User: What chemical problem does this site on the isochorismatase-like domain-containing protein pose for an antibody Fv? Here are the sequences.

Target: MAIPTISPYPMPQQGDLPENTARWTVDPERAVLLIHDMQRYFLQPFPADESPVTELVANVTLLRQRAAELAVPVVYTAQPGGMTPEQRGLLADFWGPGMTPSPEDRQVVDPIRPTEGDLVLTKWRYSAFHRTALLESMCEQGRDQLIVCGVYAHVGVMATALDAYTHDVQPFLVGDAVADFTLEYHRLALTYVAERCGMAVTTKAVLADLD

Starting design: VH: DVQLQESGPSLVKPSQTLSLTCSVTGDSIERGIWSWIRKFPGNRLEYMGYVIYGGITDYNPSLKSRISITRDTSKNQYYLDLNSVTTEDTATYYCANFPFDYWGQGTLVTVSA VL: DIVLTQSPATLSVTPGNSVSLSCRASQSIRRILHWYQQKSHESPRLLIKFASQSVSGIPSRFSGSGSGTDFTLSINSVETEDFGMYFCQQDRISDVTFGGGTKLEIK

Backbone model:
Amino acid sequence: MAIPTISPYPMPQQGDLPENTARWTVDPERAVLLIHDMQRYFLQPFPADESPVTELVANVTLLRQRAAELAVPVVYTAQPGGMTPEQRGLLADFWGPGMTPSPEDRQVVDPIRPTEGDLVLTKWRYSAFHRTALLESMCEQGRDQLIVCGVYAHVGVMATALDAYTHDVQPFLVGDAVADFTLEYHRLALTYVAERCGMAVTTKAVLADLD
Amino acid sequence: DVQLQESGPSLVKPSQTLSLTCSVTGDSIERGIWSWIRKFPGNRLEYMGYVIYGGITDYNPSLKSRISITRDTSKNQYYLDLNSVTTEDTATYYCANFPFDYWGQGTLVTVSA
Amino acid sequence: DIVLTQSPATLSVTPGNSVSLSCRASQSIRRILHWYQQKSHESPRLLIKFASQSVSGIPSRFSGSGSGTDFTLSINSVETEDFGMYFCQQDRISDVTFGGGTKLEIK
């Protein structure tokens, strides 16, 4: 099954977020910003110039700019495209062959393209920790907070947040800097994270904590 | 390599709308954060607001009822409209990126009857 | 709003001497303070970012220090090209403010 057709839906705002069980605060000395799978292939199914993709890209722009200014490490994940059957594994059963290796598919969207000094990790499964150096890199830097934005909220983003929790890394899912196939799936991810493994926060709340 | 240049009228009558254009070269306004700042007589600087991807804006609260910042990515330009101006809006207007490391030359706008 | 108070308003100096310019914030802004120079008929020029970080292309005689509420821009061995206005600026999202400026002039 390929990525479904996505209809526009309103981006969740502060009043739409679930109550958090945890009371963590983002600390610029502890945090890493993860920009998750913001590739052309994954954003193309969203209706252009409509919610939620417009707010998604704008809010990731704000987060990235501020993280770079404050020397908070910025990490991207990106699927490589053109995976062999062995590399793709069970992903094929749910998502088909996936993206091609061409820039039209695999490149991170231009407004938030990585710069020199940004780490870009090859994404293999739902969790950004799986078969990557993400956890090792965070440990070496003494950083145990992960600010998570990108797509898709209830798939790779949520799985990454849960896996961060499992490794005693505090995940902050930025609820207005993620997007999904539907508002219902988007809210599913926010509720799960807020109640079980992290915090659901807004872009503005993260930026306020970083200041 | 990024350059910004303001253009627009140098004289505006009270109660009218002040409209300025910032032309950007050397980079695409699809990326980054693009702002307007003004400098009053007496050297006081005031941040006015910005525009980013998708036309999303944030404005100085003191101006929020009167200000509009828009963009046209096909022309690589962004715009300032300030409504209902008074003589207190006489200032040199600058466009700048955020975090303000590239500035335009500035354009003096006088509000006078 | 965060108020930035710069002092002195005017500072007269003989070229070759060193000076310090002060900026004080009404509440803590950590290190999120930037310094600009504006010469007559020119646009502002970023000198120092994040209280003390150097900016490419800026002479090493310019340096910044401080955190919290008290910040200093230092100019070692002032040159004639350094005369003009100096502004500090803080940039919380949706709360960008500038100081009132210090004029550096020849004594």
């Amino acid at each position: 099954m390929a990525i479904p057709t996505i209809s526009p839906y309103p981006m969740p705002q502060q009043g739409d977020l679930p109550e958090n069980t945890a009371r963590w605060t983002v600390d610029p000395e502890r945090a890493v910003l993860l920009i998750h799978d913001m590739q052309r292939y994954f954003l193309q199914p969203f209706p252009a110039d409509e919610s939620p993709v417009t707010e998604l890209v704008a809010n990731v722009t704000l987060l990235r700019q501020r993280a770079a200014e404050l020397a908070v490490p910025v990490v991207y994940t990106a699927q490589p495209g053109g995976m062999t059957p062995e590399q793709r594994g069970l992903l094929a059963d749910f998502w088909g062959p996936g993206m091609t290796p061409s820039p039209e598919d695999r490149q991170v969207v231009d407004p938030i393209r990585p710069t020199e000094g940004d780490l870009v990790l090859t994404k293999w499964r739902y969790s950004a920790f799986h078969r990557t150096a993400l956890l090792e890199s965070m440990c070496e830097q003494g950083r145990d907070q992960l600010i998570v934005c990108g797509v898709y909220a209830h798939v790779g983003v949520m799985a990454t947040a849960l896996d961060a929790y499992t490794h005693d890394v505090q995940p902050f899912l930025v609820g207005d800097a993620v997007a999904d196939f539907t508002l219902e799936y988007h809210r599913l991810a926010l509720t799960y994270v807020a109640e079980r493994c992290g915090m659901a926060v807004t872009t503005k709340a993260v930026l306020a904590d970083l200041d | 390599d990024v350059q910004l240049q303001e253009s627009g009228p140098s004289l505006v009558k009270p109660s009218q709308t002040l409209s300025l254009t910032c032309s950007v070269t050397g980079d695409s306004i699809e990326r980054g954060i693009w702002s307007w700042i003004r400098k009053f007589p007496g050297n006081r600087l005031e941040y006015m607001g910005y525009v980013i991807y998708g036309g999303i804006t944030d404005y100085n609260p003191s101006l929020k009822s009167r200000i509009s910042i828009t963009r046209d990515t096909s022309k690589n330009q962004y715009y300032l409209d300030l409504n209902s101006v008074t003589t207190e809006d006489t200032a040199t207007y600058y466009c700048a990126n955020f975090p303000f490391d590239y500035w335009g030359q500035g354009t003096l706008v006088t509000v006078s009857a | 709003d965060i108020v930035l108070t710069q002092s002195p308003a005017t500072l007269s100096v003989t070229p070759g001497n060193s000076v310090s310019l002060s900026c004080r914030a009404s509440q803590s802004i950590r290190r999120i303070l930037h310094w600009y120079q504006q010469k007559s008929h020119e646009s502002p020029r970023l000198l120092i970012k994040f209280a003390s970080q150097s900016v490419s292309g800026i002479p090493s005689r310019f340096s910044g220090s401080g955190s919290g509420t008290d910040f200093t821009l230092s100019i070692n061995s002032v040159e004639t090209e350094d005369f003009g206005m100096y502004f500090c600026q803080q940039d919380r999202i949706s709360d960008v403010t500038f100081g009132g400026g210090t004029k550096l002039e020849i004594k």

Advisor: Its helices and loops mix nonpolar side chains with charged ones, so a binder must cover greasy surface without burying charges that lack partners. All structures and binding outcomes here come from computation, not measurement. HC and LC mark the binder's heavy and light chains, each numbered sequentially, and unmarked residues belong to the target.

User: Does HC proline 99 to leucine improve binding?

Advisor: No, predicted binding is far worse. HC Pro99, in the third heavy-chain loop, rests against Glu69, while the leucine variant has no reliable modelled pose. Proline restricts the backbone, so it may be holding this short loop in shape.

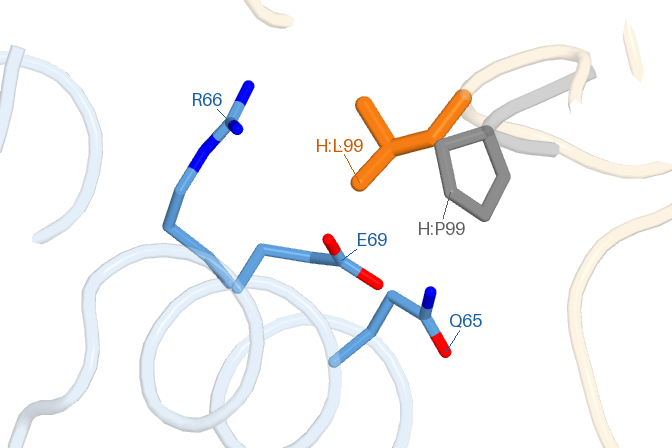
HC proline 99 to leucine near Gln65, Arg66 and Glu69, with the old side chain gray, the new one orange and target residues blue. These views use one predicted model apiece and draw its polar contacts as dashes; the text counts only contacts that most of the models share.

User: Could HC phenylalanine 98 to tryptophan cost the binder some grip?

Advisor: No, the predicted grip tightens, making this the best design so far. In that same loop, phenylalanine only grazes Gln65 and Glu69, whereas tryptophan hydrogen-bonds to Glu69. Its ring NH offers a donor that phenylalanine lacks, which probably explains the gain. Meanwhile LC Ile93 shifts from Leu207 to Ala208, and LC Ile32 leaves Arg66 and Leu70.

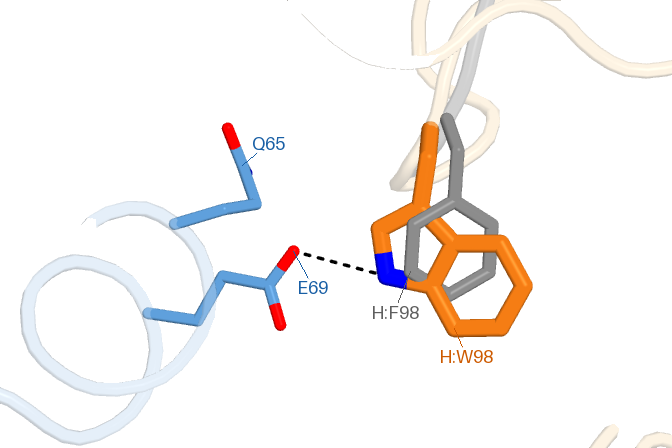
HC phenylalanine 98 to tryptophan, with Gln65 and Glu69.

User: With that tryptophan kept, would HC isoleucine 52 to valine disrupt binding?

Advisor: No, it enhances predicted binding and becomes the best design so far. Isoleucine, in the second heavy-chain loop, lies against Ala58 and Leu62. Valine meets Thr61 instead, and neighboring HC Tyr53 gains contact with Ala58. Losing one carbon may let the loop settle more comfortably on the helix.

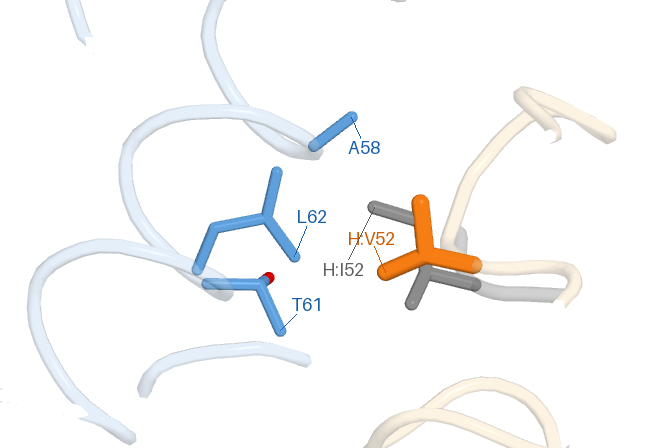
HC isoleucine 52 to valine, with Ala58, Thr61 and Leu62.

User: On top of both mutations, does HC isoleucine 33 to leucine help?

Advisor: No, it is predicted to bind worse. Either side chain reaches Leu62 and Gln65 from the first heavy-chain loop, but the salt bridge between HC Arg31 and Asp110 disappears, as does LC Ile93's contact with Ala208. Moving the side chain's branch point may nudge the binder's seating.

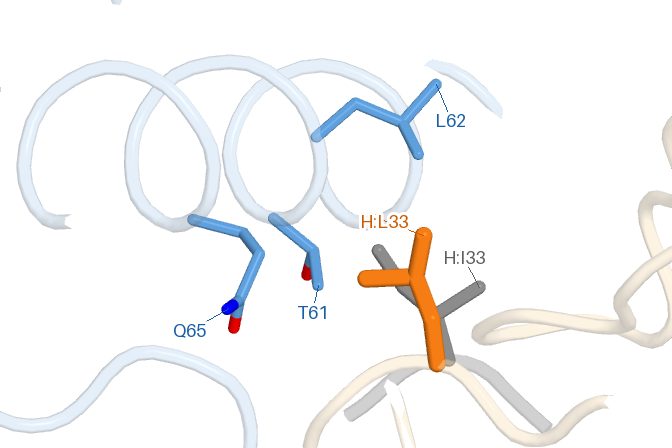
HC isoleucine 33 to leucine, with Thr61, Leu62 and Gln65.

User: Could HC tyrosine 53 to arginine loosen the grip?

Advisor: Yes, the predicted grip is far weaker. Tyrosine lies against Val57, Ala58 and Pro111, while arginine yields no trustworthy pose. That nonpolar patch probably suits a broad ring much better than a flexible, charged side chain.

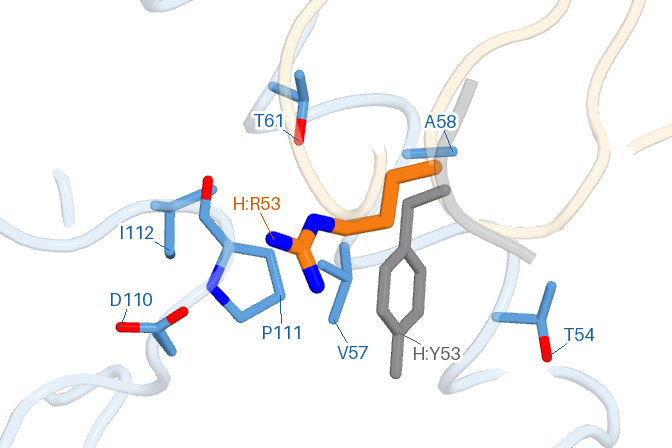
HC tyrosine 53 to arginine, laid onto the earlier design's pose near Val57, Ala58 and Pro111.

User: Would HC arginine 31 to leucine disrupt binding?

Advisor: No, predicted binding looks undisturbed, so arginine stays. From the first heavy-chain loop it touches Asp110, Pro111 and Arg113, pairing with the aspartate but sitting near the other arginine's positive charge. Leucine keeps only the packing against Asp110 and Pro111. The lost attraction and the relieved repulsion may roughly cancel.

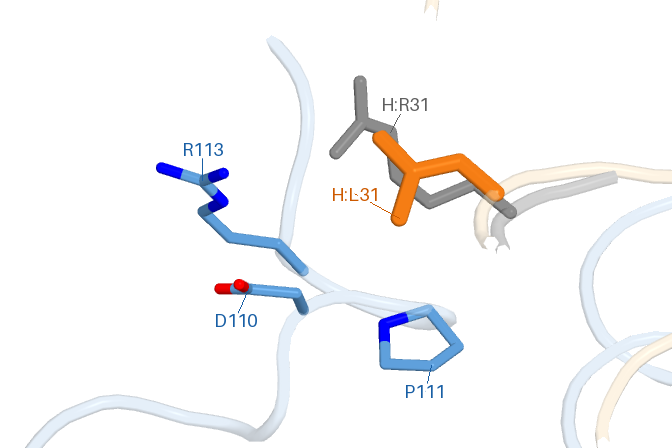
HC arginine 31 to leucine, with Asp110, Pro111 and Arg113.

User: Does HC isoleucine 56 to threonine make it bind better?

Advisor: No, predicted binding falls sharply. Isoleucine covers Thr54 and Ala58 from the second heavy-chain loop, and the threonine variant cannot be placed with confidence. Threonine is similarly branched but smaller and polar, suggesting that this spot needs hydrocarbon bulk.

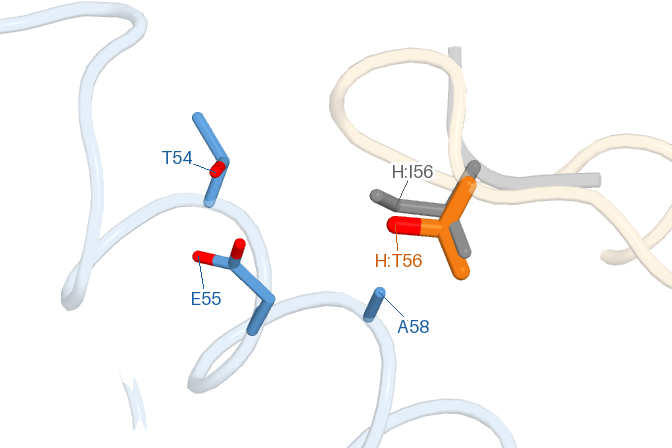
HC isoleucine 56 to threonine, with Thr54, Glu55 and Ala58.

User: Could HC arginine 31 to phenylalanine cost some grip?

Advisor: Yes, the modelled grip loosens. Phenylalanine keeps Asp110 and Pro111 but gives up the salt bridge and the contact with Arg113. Leucine does the same without penalty, so the contacts don't explain the difference. Perhaps a rigid ring fits this loop surface less well.

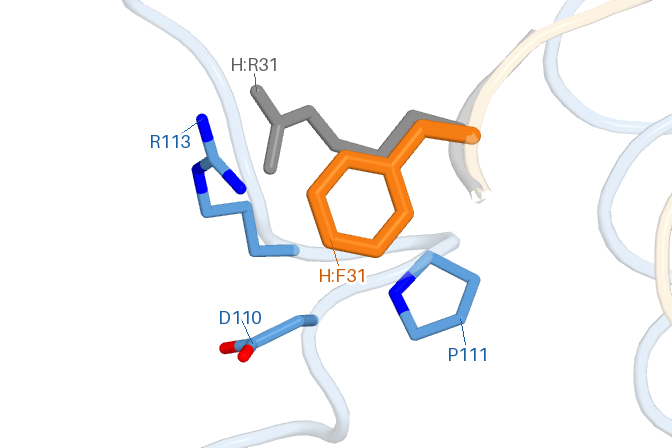
HC arginine 31 to phenylalanine, with Asp110, Pro111 and Arg113.

User: Would LC phenylalanine 50 to glutamate disrupt binding?

Advisor: Yes, predicted binding suffers. The ring, in the second light-chain loop, rests on Glu69 and Leu70, which glutamate hardly reaches. HC Val52 picks up Ala58 and LC Ile32 picks up Leu70, but HC Arg31 loses its salt bridge. The likely cost is giving up nonpolar cover while putting a negative charge near Glu69.

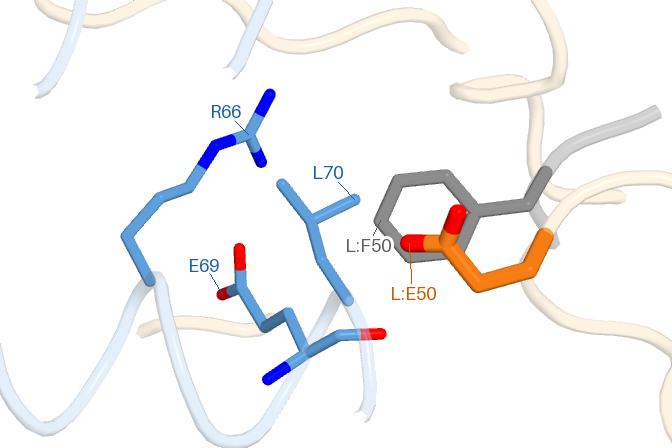
LC phenylalanine 50 to glutamate, with Arg66, Glu69 and Leu70.

User: Does LC isoleucine 93 to leucine improve binding?

Advisor: Yes, predicted binding goes up, and this is now the best design so far. Both residues, in the third light-chain loop, touch Ala208 and make a backbone hydrogen bond with Asp211 at the target's C-terminus. These unchanged contacts leave the gain unexplained.

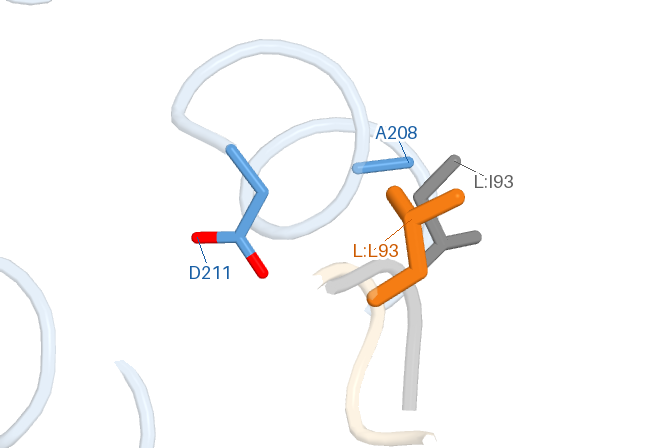
LC isoleucine 93 to leucine, with Ala208 and Asp211.

User: Carrying that leucine forward, could HC tyrosine 50 to leucine weaken the grip?

Advisor: Yes, the predicted loss is large. Tyrosine meets Leu62 from the base of the second heavy-chain loop, whereas leucine makes no consistent target contact. HC Val52 gains Ala58 and HC Pro99 gains Glu69, but HC Trp98 loses its hydrogen bond to Glu69. The ring's reach seems to matter both locally and for seating the neighboring loop.

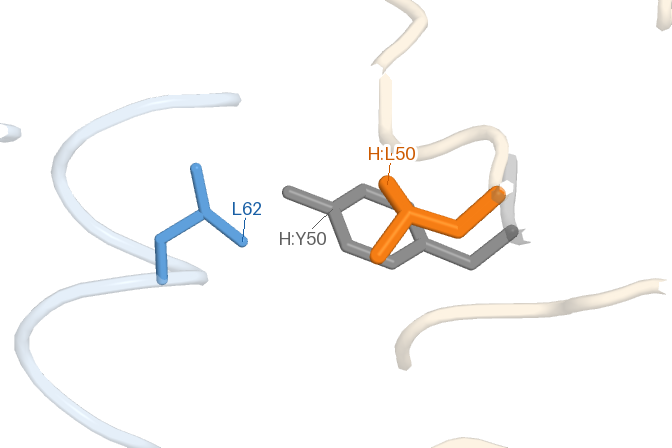
HC tyrosine 50 to leucine, with Leu62.

User: Would HC isoleucine 56 to arginine disrupt binding?

Advisor: Yes, predicted binding is badly disrupted. Isoleucine now contacts Thr54, Glu55 and Ala58. Arginine keeps the latter two and forms a salt bridge with Glu55, but leaves Thr54. Elsewhere HC Arg31 loses Arg113 and LC Leu93 loses Ala208, while LC Ile32 gains Leu70. Together with the threonine result, this suggests that nonpolar fit is worth more here than an ion pair.

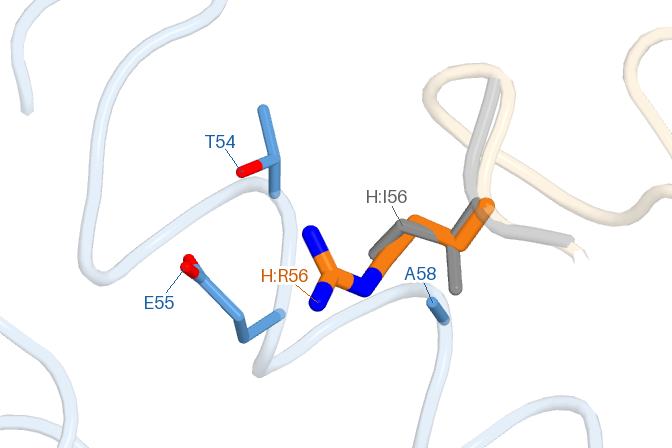
HC isoleucine 56 to arginine, with Thr54, Glu55 and Ala58.

User: Does LC leucine 93 to glycine make it bind better?

Advisor: No, predicted binding stays about the same, and leucine is kept. Glycine drops the Ala208 contact but retains the backbone hydrogen bond with Asp211, so that packing appears dispensable. Isoleucine, unlike leucine or glycine, branches right beside the backbone and may suit the loop's shape less well.

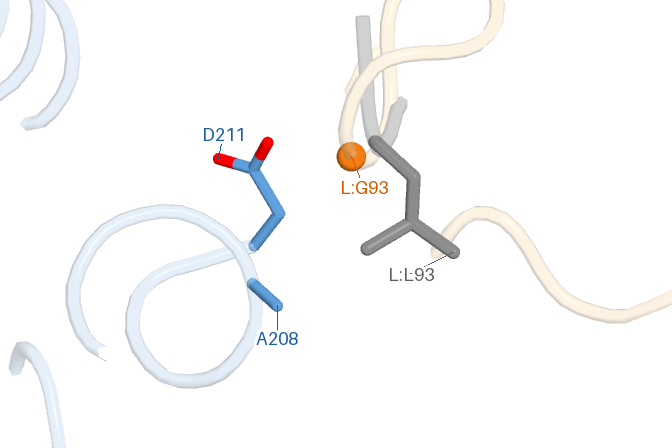
LC leucine 93 to glycine, with Ala208 and Asp211.

User: Could LC serine 94 to lysine cost some grip?

Advisor: No, the predicted grip stays much as before, so serine remains. Both side chains only brush Asp211 from the third light-chain loop. Lysine forms no salt bridge, so its charge probably faces mostly water.

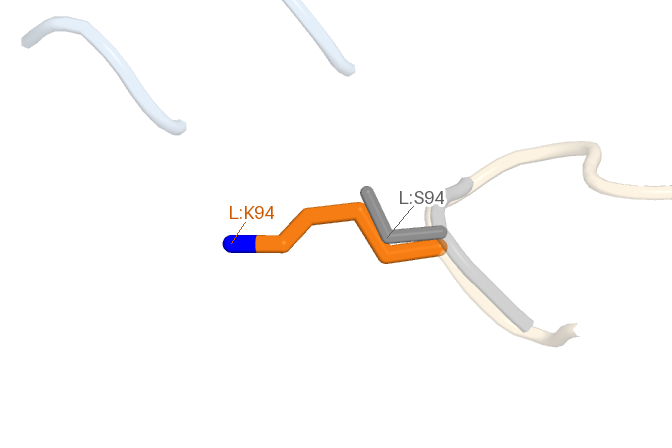
LC serine 94 to lysine, with no target residue close enough to be drawn.

User: Would HC proline 99 to isoleucine disrupt binding?

Advisor: Yes, predicted binding is far worse. Proline by now only skims Gln65 and Glu69. Isoleucine does press against Glu69, but HC Trp98 loses both its hydrogen bond there and its contact with Gln65. As with leucine, the result suggests that proline matters more for shaping the loop than for touching the target.

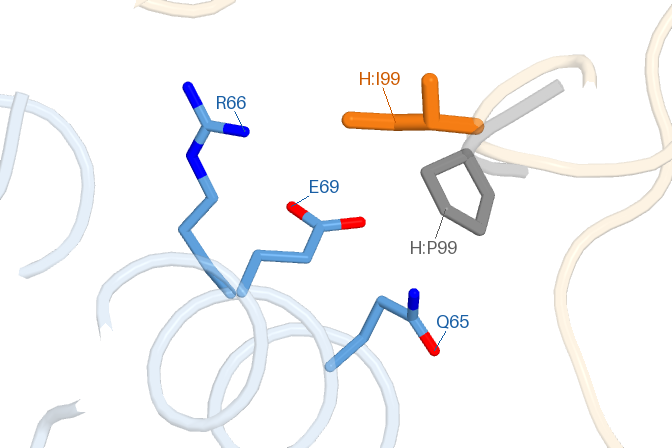
HC proline 99 to isoleucine, with Gln65, Arg66 and Glu69.

User: Which design is best overall?

Advisor: The one combining HC phenylalanine 98 to tryptophan, HC isoleucine 52 to valine and LC isoleucine 93 to leucine. It is predicted to bind far better than the start, with a confidently modelled interface.

Final design: VH: DVQLQESGPSLVKPSQTLSLTCSVTGDSIERGIWSWIRKFPGNRLEYMGYVVYGGITDYNPSLKSRISITRDTSKNQYYLDLNSVTTEDTATYYCANWPFDYWGQGTLVTVSA VL: DIVLTQSPATLSVTPGNSVSLSCRASQSIRRILHWYQQKSHESPRLLIKFASQSVSGIPSRFSGSGSGTDFTLSINSVETEDFGMYFCQQDRLSDVTFGGGTKLEIK

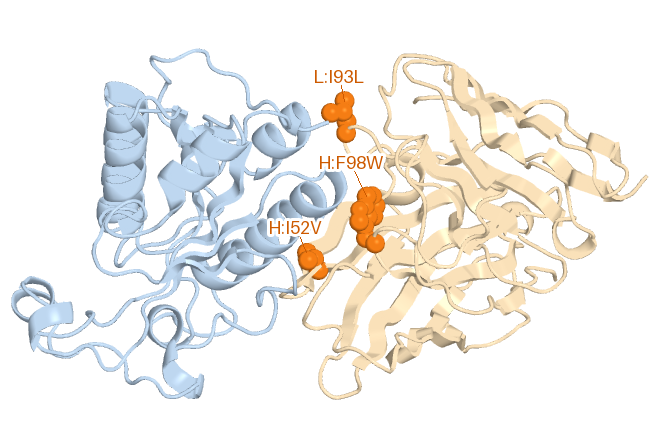
The whole final complex, with the target pale blue, the binder pale orange and side chains that differ from the start as orange spheres.

User: So what does this target want from a binder?

Advisor: The predictions favor closely fitted, mostly nonpolar cover along the helix from Thr54 to Leu70. That means aromatic rings at HC Tyr50, HC Tyr53 and LC Phe50, isoleucine at HC 33 and HC 56, and the smaller valine at HC 52. They also favor a hydrogen-bond donor for Glu69, supplied by HC Trp98, with HC Pro99 beside it.

In the final model, LC Asp91 pairs with Arg66, and LC Arg30 and LC Arg92 hydrogen-bond to the backbone of Asp211, though no variant tests those positions. The edges allow more freedom: HC 31 takes arginine or leucine, LC 93 leucine or glycine, and LC 94 serine or lysine.

The predictions argue against charged or small polar replacements at the nonpolar contacts, even when a salt bridge forms. They also disfavor phenylalanine at HC 31, leucine at HC 33 or HC 50, and trading HC Pro99 for a bulkier aliphatic residue.